The target is the copper chaperone PCu(A)C from Thiothrix lacustris.

Target sequence: MGNVNADETKPASTAADSITIETPEVRSTPPGQMVSGAFMTLKNTSATDIELIAAQSDIAKVTEIHESGMKDGMMFMNKVEKISVPANSATELKPGSFHIMLIDLKNPLTSGEKASITLTFADNSQKTVEAAVVDVSK

Starting nanobody, numbered sequentially along its chain: QVQLQESGGGLVQAGGSLRLSCAASGSSFRIIARGWYRQAPGKEREFVAAIFFDGNIMYADSVKGRFTISRDNAKNTVYLQMNSLKPEDTAVYYCAVIVYRRRIYLYWGQGTQVTVSS

In silico complex, binder last:
Amino acid sequence: MGNVNADETKPASTAADSITIETPEVRSTPPGQMVSGAFMTLKNTSATDIELIAAQSDIAKVTEIHESGMKDGMMFMNKVEKISVPANSATELKPGSFHIMLIDLKNPLTSGEKASITLTFADNSQKTVEAAVVDVSK
Amino acid sequence: QVQLQESGGGLVQAGGSLRLSCAASGSSFRIIARGWYRQAPGKEREFVAAIFFDGNIMYADSVKGRFTISRDNAKNTVYLQMNSLKPEDTAVYYCAVIVYRRRIYLYWGQGTQVTVSS
């Protein structure tokens, strides 16, 4: 490649390149609580299904991807291995559904702070976003 | 490790109200959900309401609009406000908490009787 047109034939996009992260938020913590959650919308602009397989953050000792809800009349919350974001679609990480769980927080989380969340996709590409810490309404 | 104590049950006429309280003692820093279940004689225990660490609230369909769950984190306490009570709400009401420590653990209180007379 030795010309201007070489830039128009760039390498295949990674999963991270195809994911737009919208409204990334982390919940503030009430007194004594050492867990919290990160929530966001993952928008996939590619023609290929994308899988989120991990998340990390320096504000917690352990970060996992979880699903919560109700099954057979019982509340549940389970670690999952992956969260799918279908081609040309979006997946919400929201309360009562898929979310990023922050476990053994290093410090209390106060509204107005920011937290860095790094997402890892199945092709091992990564994307880091800054999430706003927002209040829990109760 | 977590101990739960319910209070506020009793006998009430249909249409009346009761407020249940559940105080937790012991370590609460990994409680991810607090809730209420109930069990009527001869029936299986059923879900009533829950409030999660992030403020998300769930209700059983049979109690929506009549029951309200709330919490006071400073007192480590969850409440259930029960309005417009019906005889079919008669049950032992159990406080429950979910604790996450590498996996979930569910802890139960001893229960408090609610009796709704017609």

Every structure and outcome described here comes from computational prediction, and no affinity has been measured.

What happens when I31Y puts an aromatic ring into the binder's CDR1? The variant is expected to be a weaker binder than the starting design. Ile31 only grazes target Val35, whereas Tyr31 rests against target Gln33 and forms a backbone hydrogen bond with it. Meanwhile, binder Phe53 loses its contact with target Met77, which may cost more than the tyrosine adds. The starting design remains the current lead.

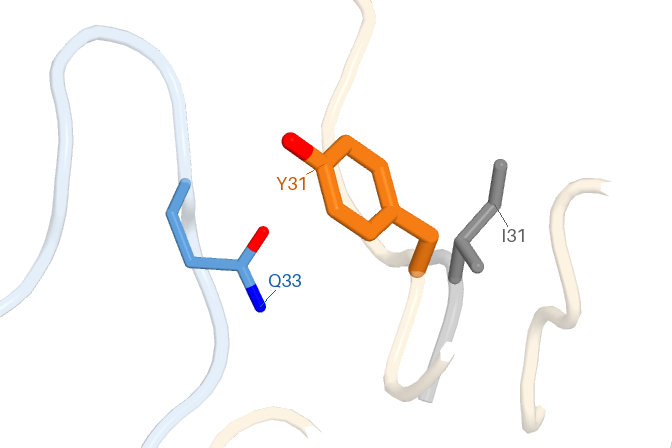
I31Y beside target Gln33, with the old side chain in gray, the new one in orange and the target in blue. The close-ups each come from a single predicted structure, whose polar contacts are dashed; the description keeps to bonds found in a majority of the models.

Can leucine stand in for phenylalanine in CDR2, as F53L? A much weaker binder is expected, and Phe53 stays. Its ring lies against target Val35, Ser36, Gly37, Met77 and Met101. Leucine keeps Val35 and Met101 and touches target Gln33, but misses the rest. Since both side chains are hydrophobic, the difference probably lies in the ring's breadth and flatness.

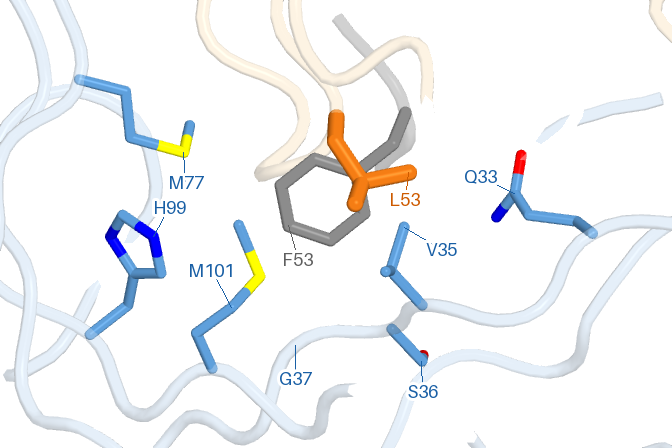
F53L among target Gln33, Val35, Ser36, Gly37, Met77 and Met101.

How about I32V, which removes a single carbon from a CDR1 side chain? This variant is expected to be a stronger binder, and it becomes the current lead. Valine touches target Met77 just as isoleucine does. The gains appear elsewhere: binder Phe52 meets target Ser68, and binder Ile98 meets target Phe76. The smaller side chain may let the surrounding loops settle closer to the target.

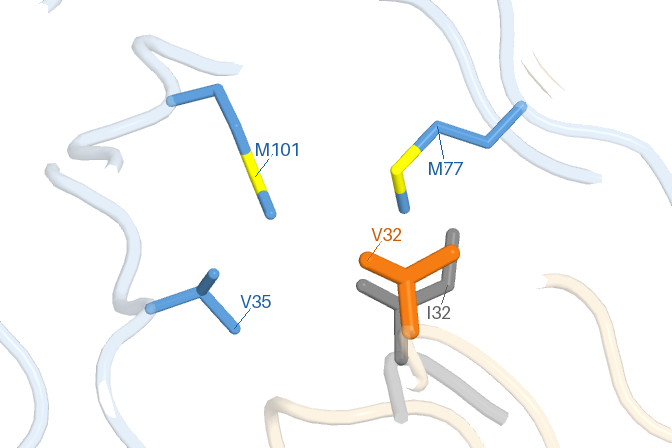
I32V with target Val35, Met77 and Met101.

Does it matter if L106H makes a CDR3 position more polar? Predicted binding is about the same, so the current lead keeps Leu106. Leucine skims target Met74 and Met75, while histidine makes fuller contact with Met74. A ring can sit comfortably against methionine, but this contact seems too peripheral to count for much.

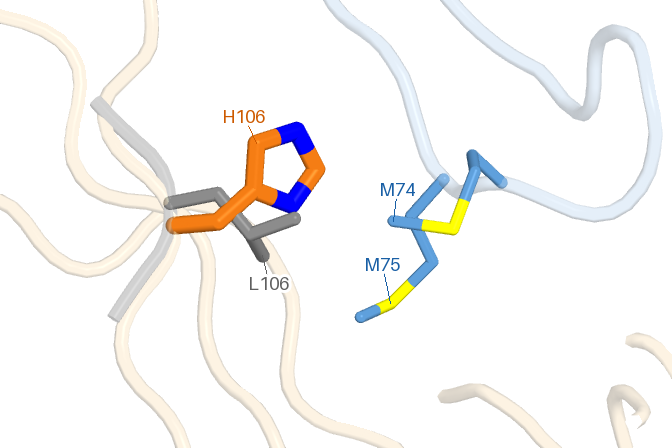
L106H next to target Met74 and Met75.

What does proline do in CDR1, through F29P? It gives what is expected to be a weaker binder, and is set aside. Both residues touch target Met34, and the variant adds a hydrogen bond between the two backbones there. Other contacts form too, but binder Tyr37 loses its hydrogen bond to the backbone of target Met75, and binder Phe52 and Phe53 part from target Ser68 and His99, respectively. The change may shift how the whole binder sits.

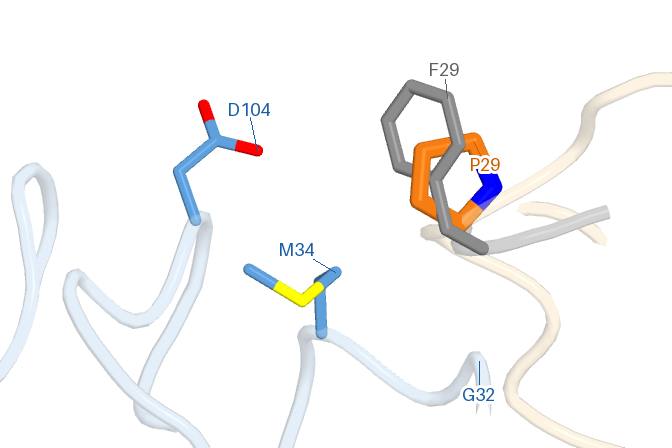
F29P near target Gly32, Met34 and Asp104.

Suppose D54R reverses a charge in CDR2: what follows? The variant is expected to be a far weaker binder than the current lead. Arginine retains aspartate's contacts with target Phe39 and Pro95, reaches target His99, and hydrogen bonds to both His99 and target Ser68. However, binder Phe52 loses target Met75 and binder Ile98 loses target Phe76. The new bonds apparently cannot pay for accommodating a long, positive side chain.

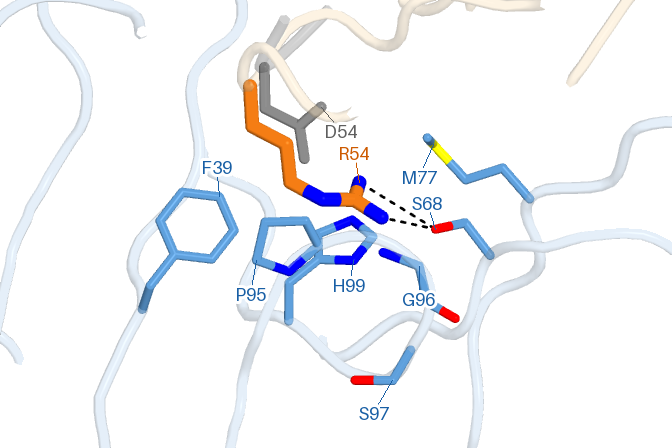
D54R with target Phe39, Ser68, Pro95 and His99.

Would F52L, exchanging another CDR2 ring for a branched side chain, make a difference? The prediction is for a much weaker binder. Phe52 spans target Ser68 and Met75, whereas leucine reaches only Met75. Binder Met58 also lets go of target Gly69, and binder Ile98 of target Phe76. Aromatic rings pair well with methionine's sulfur, and this one may also help position its neighbours.

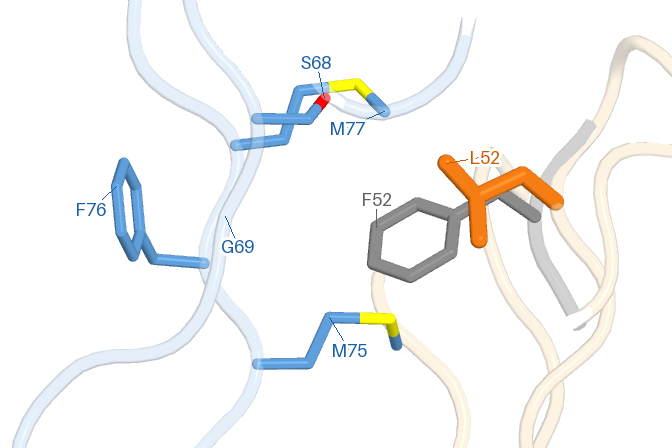
F52L facing target Ser68, Gly69, Met75 and Phe76.

And what of F29R, placing a flexible, charged residue in CDR1? Compared with the current lead, it is expected to be a weaker binder. Arginine keeps phenylalanine's contact with target Met34 and adds a backbone hydrogen bond to it. As with proline, though, binder Phe52 and Phe53 lose target Ser68 and His99, and here binder Ile98 also loses target Phe76. Similar losses from such different replacements suggest that Phe29 helps indirectly, perhaps by shaping its loop.

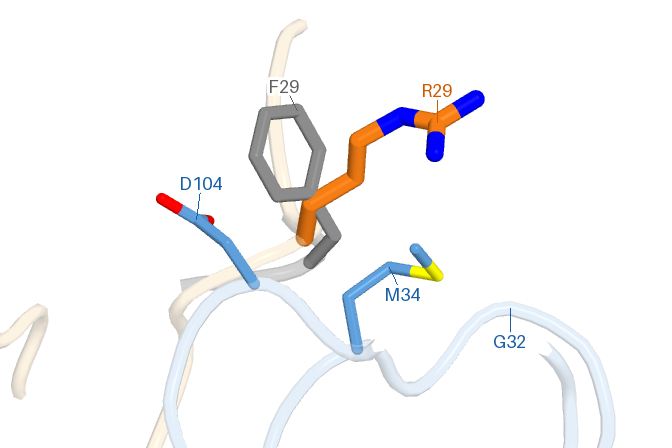
F29R alongside target Gly32, Met34 and Asp104.

How does a small, polar side chain fare in CDR2, with F52T? This variant is expected to be a far weaker binder, so Phe52 is retained. Threonine gives up the ring's contact with target Ser68 and scarcely reaches target Met75. Despite some new contacts elsewhere, binder Tyr37 loses its hydrogen bond to Met75, and binder Phe53 separates from target Val35 and His99. Together with leucine, this points to a need for a large aromatic surface at position 52.

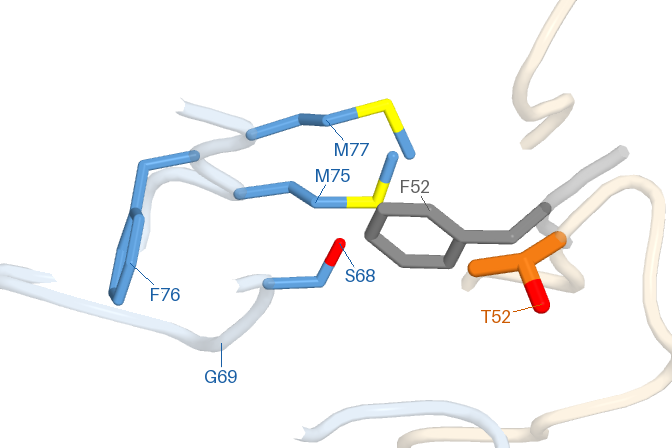
F52T opposite target Ser68, Gly69, Met75 and Met77.

What if F53I brings a beta-branched hydrophobic residue to the next position? Again a much weaker binder is expected. In the current lead, Phe53 touches target Val35, Ser36, Gly37, Met77, His99 and Met101, and has a backbone hydrogen bond to target Gln33. Isoleucine touches Gln33 without that bond and loses Ser36, Gly37 and His99. Like leucine, it seems unable to cover the surface that the small serine and glycine leave open to a ring.

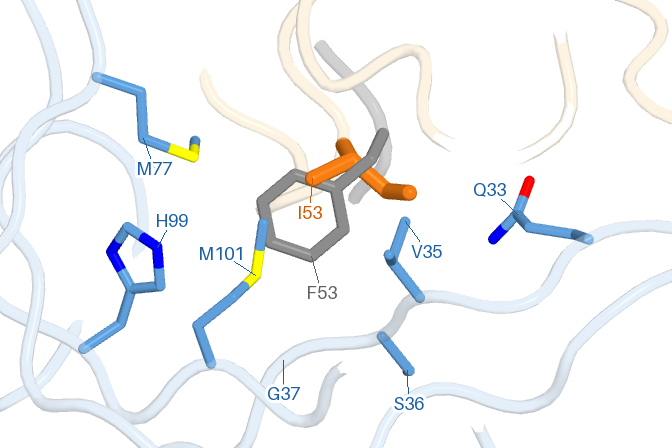
F53I among target Gln33, Val35, Ser36, Gly37, His99 and Met101.

What comes of adding a side chain where CDR2 has none, as G55L does? The variant is expected to bind about as well as the current lead and is not carried forward. Glycine is only just in contact with target Val136, while leucine leans against it. Two hydrophobic side chains make a reasonable pair, yet this contact with a target loop seems to offer little net benefit.

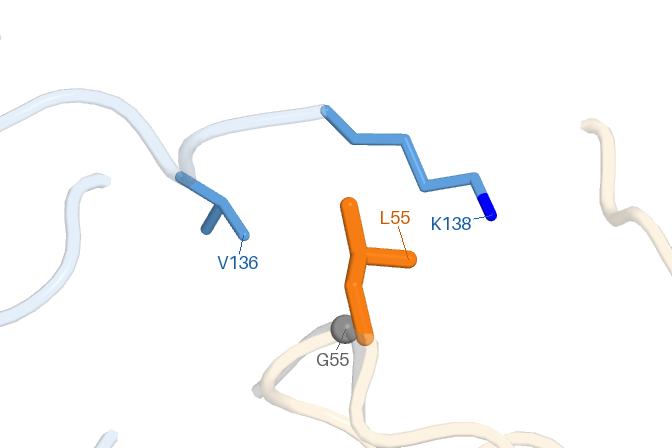
G55L near target Val136 and Lys138.

How does CDR3 respond to the bulk of I98W? No real change in binding is predicted, and Ile98 stays. Isoleucine touches target Met75 and Phe76, but tryptophan keeps only Met75. Around it, contacts are traded: binder Val32 gains target Val35, for example, while binder Tyr100 loses target His66. The gains and losses plausibly cancel.

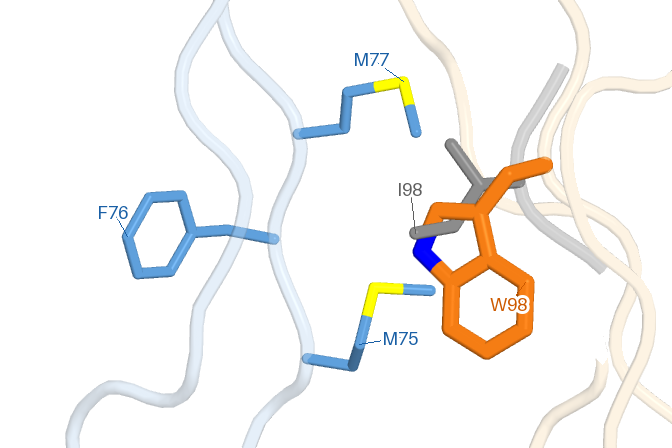
I98W with target Met75, Phe76 and Met77.

What about M58Y, replacing a flexible CDR2 side chain with a ring? A stronger binder is expected, and this variant, which also carries I32V, becomes the current lead. Tyrosine covers the same target residues as methionine, Gly69 and Met70, and Phe47 in the binder's framework gains a contact with target Gly73. A flat, less flexible side chain may fit this stretch of target strand better, although the contacts alone say little about why.

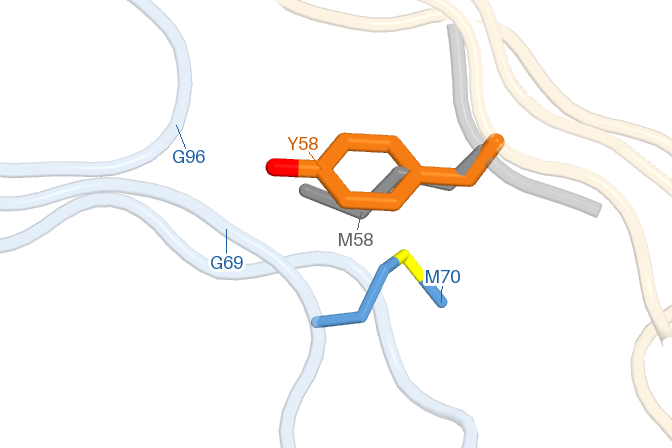
M58Y against target Gly69, Met70 and Gly96.

What is the effect of G35P, which stiffens the backbone at the end of CDR1? The result is expected to be a much weaker binder, so glycine is kept. Proline turns a marginal contact with target Met75 into a fuller one. But binder Tyr37 loses target Met74, and binder Phe52 loses target Ser68 and Gly69. Proline restricts backbone angles and lacks an amide hydrogen, so it may distort the structure supporting these aromatic residues.

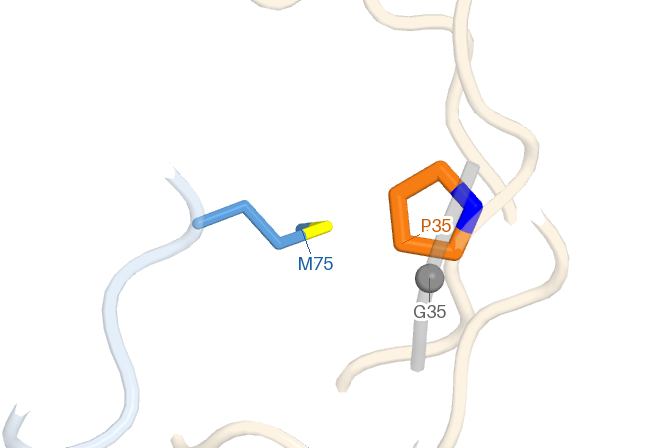
G35P beside target Met75.

Does an extra negative charge in CDR2, from N56E, change anything? The variant is expected to be neither a stronger nor a weaker binder, and the current lead stands. Asparagine and glutamate both rest on target Pro95, although binder Tyr58 slips away from target Gly69. This position appears to accept either polar side chain.

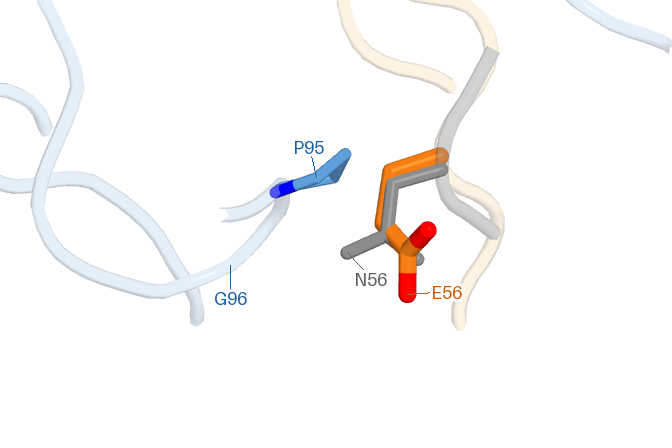
N56E next to target Pro95 and Gly96.

Where does V32Y, with its larger CDR1 side chain, leave the design? It is expected to be a weaker binder, and Val32 remains. Valine touches target Met77, while tyrosine reaches target Val35, His66 and Met101 as well, so the contacts do not explain the outcome. With valine favored over both isoleucine and tyrosine, a reasonable inference is that extra bulk here brings crowding or strain.

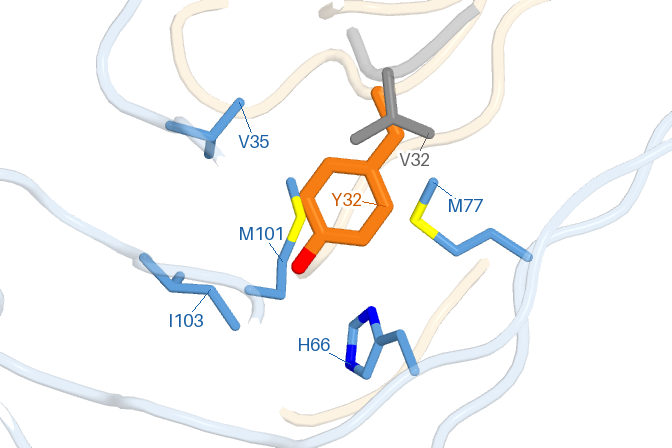
V32Y among target Val35, His66, Met77 and Met101.

What happens when R34S trades a long, positive CDR1 side chain for a short, neutral one? The variant is expected to be a stronger binder and takes over as the current lead. Both residues merely brush target Met75. Elsewhere, binder Arg30 gains target Met34 and Val35, and binder Phe53 gains target Phe39. In exchange, binder Phe29 leaves target Met34, and binder Tyr37 loses a hydrogen bond to the backbone of target Gly73. The benefit probably comes indirectly, from this resettling.

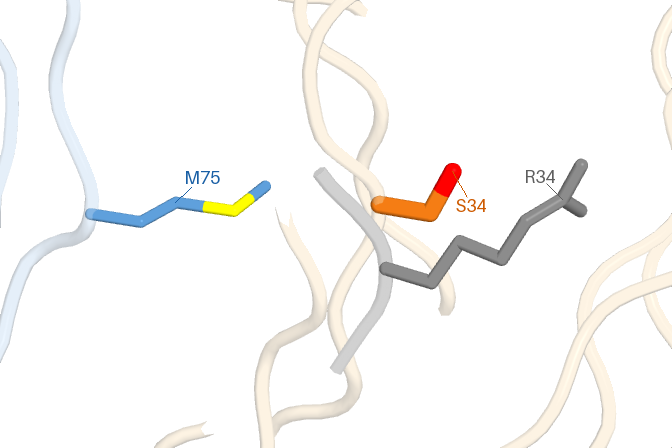
R34S beside target Met75.

How does D54L, making a charged CDR2 position hydrophobic, compare? A weaker binder is expected, so Asp54 is kept. Leucine preserves the contacts with target Phe39 and Pro95 and adds target Arg27, but binder Phe53 loses target Gly37, Phe39 and His99. Both leucine and arginine at position 54 thus disturb a nearby ring. Aspartate may suit the site because it is compact, and perhaps because its charge complements target Arg27.

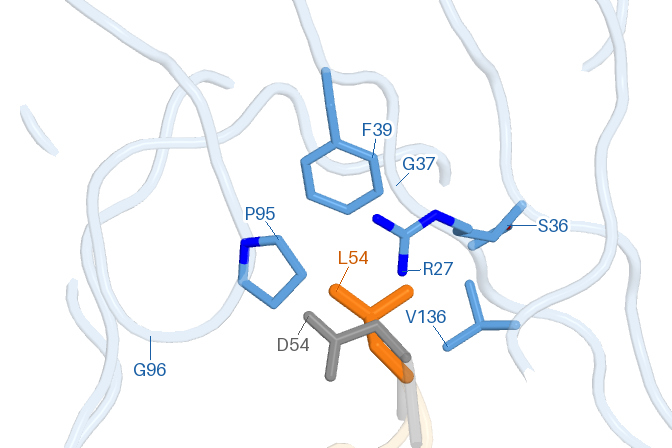
D54L with target Arg27, Gly37, Phe39 and Pro95.

The best design overall combines the substitutions I32V, R34S and M58Y. It is expected to be a much stronger binder than the starting nanobody, and its interface is predicted with confidence.

Final sequence: QVQLQESGGGLVQAGGSLRLSCAASGSSFRIVASGWYRQAPGKEREFVAAIFFDGNIYYADSVKGRFTISRDNAKNTVYLQMNSLKPEDTAVYYCAVIVYRRRIYLYWGQGTQVTVSS

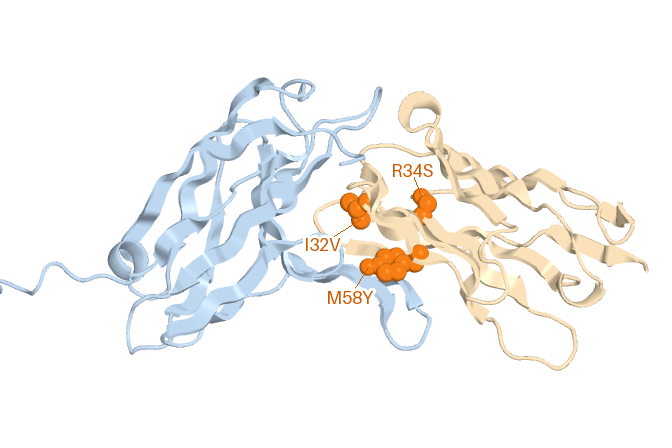
The whole final complex, with the target in pale blue, the binder in pale orange and the side chains changed by I32V, R34S and M58Y as orange spheres.

So what does this target want from a binder? Above all, the predictions favor aromatic rings in CDR2 against the target's methionine-rich strands. Binder Phe52 covers target Ser68, Gly69 and Met75, while binder Phe53 lies across target Val35, Ser36, Gly37, Phe39, Met77, His99 and Met101. Every smaller replacement tried at these two positions sharply weakens predicted binding. A third ring, binder Tyr58, is favored over methionine against target Met70. Around them, the predictions prefer compact binder residues: Val32, Ser34, Gly35 and Asp54.

In the modelled complex, binder Tyr37, Phe47, Ala50, Ile98 and Trp108 extend the hydrophobic contact over target Met70, Met74 and Met75. Binder Arg30 forms a salt bridge with target Asp104, and binder Tyr100 hydrogen bonds to target Glu64. Of these binder positions only 98 is varied, so the importance of the others remains untested.

The predictions argue against replacing binder Phe29 with proline or arginine, and against tyrosine at 31 or 32, proline at 35, and arginine or leucine at 54. They are largely indifferent to the substitutions tried at 55, 56, 98 and 106. Extra contacts at the substituted residue are a poor guide here, and the favored designs are those that keep binder Phe52 and Phe53 well seated, with small side chains nearby.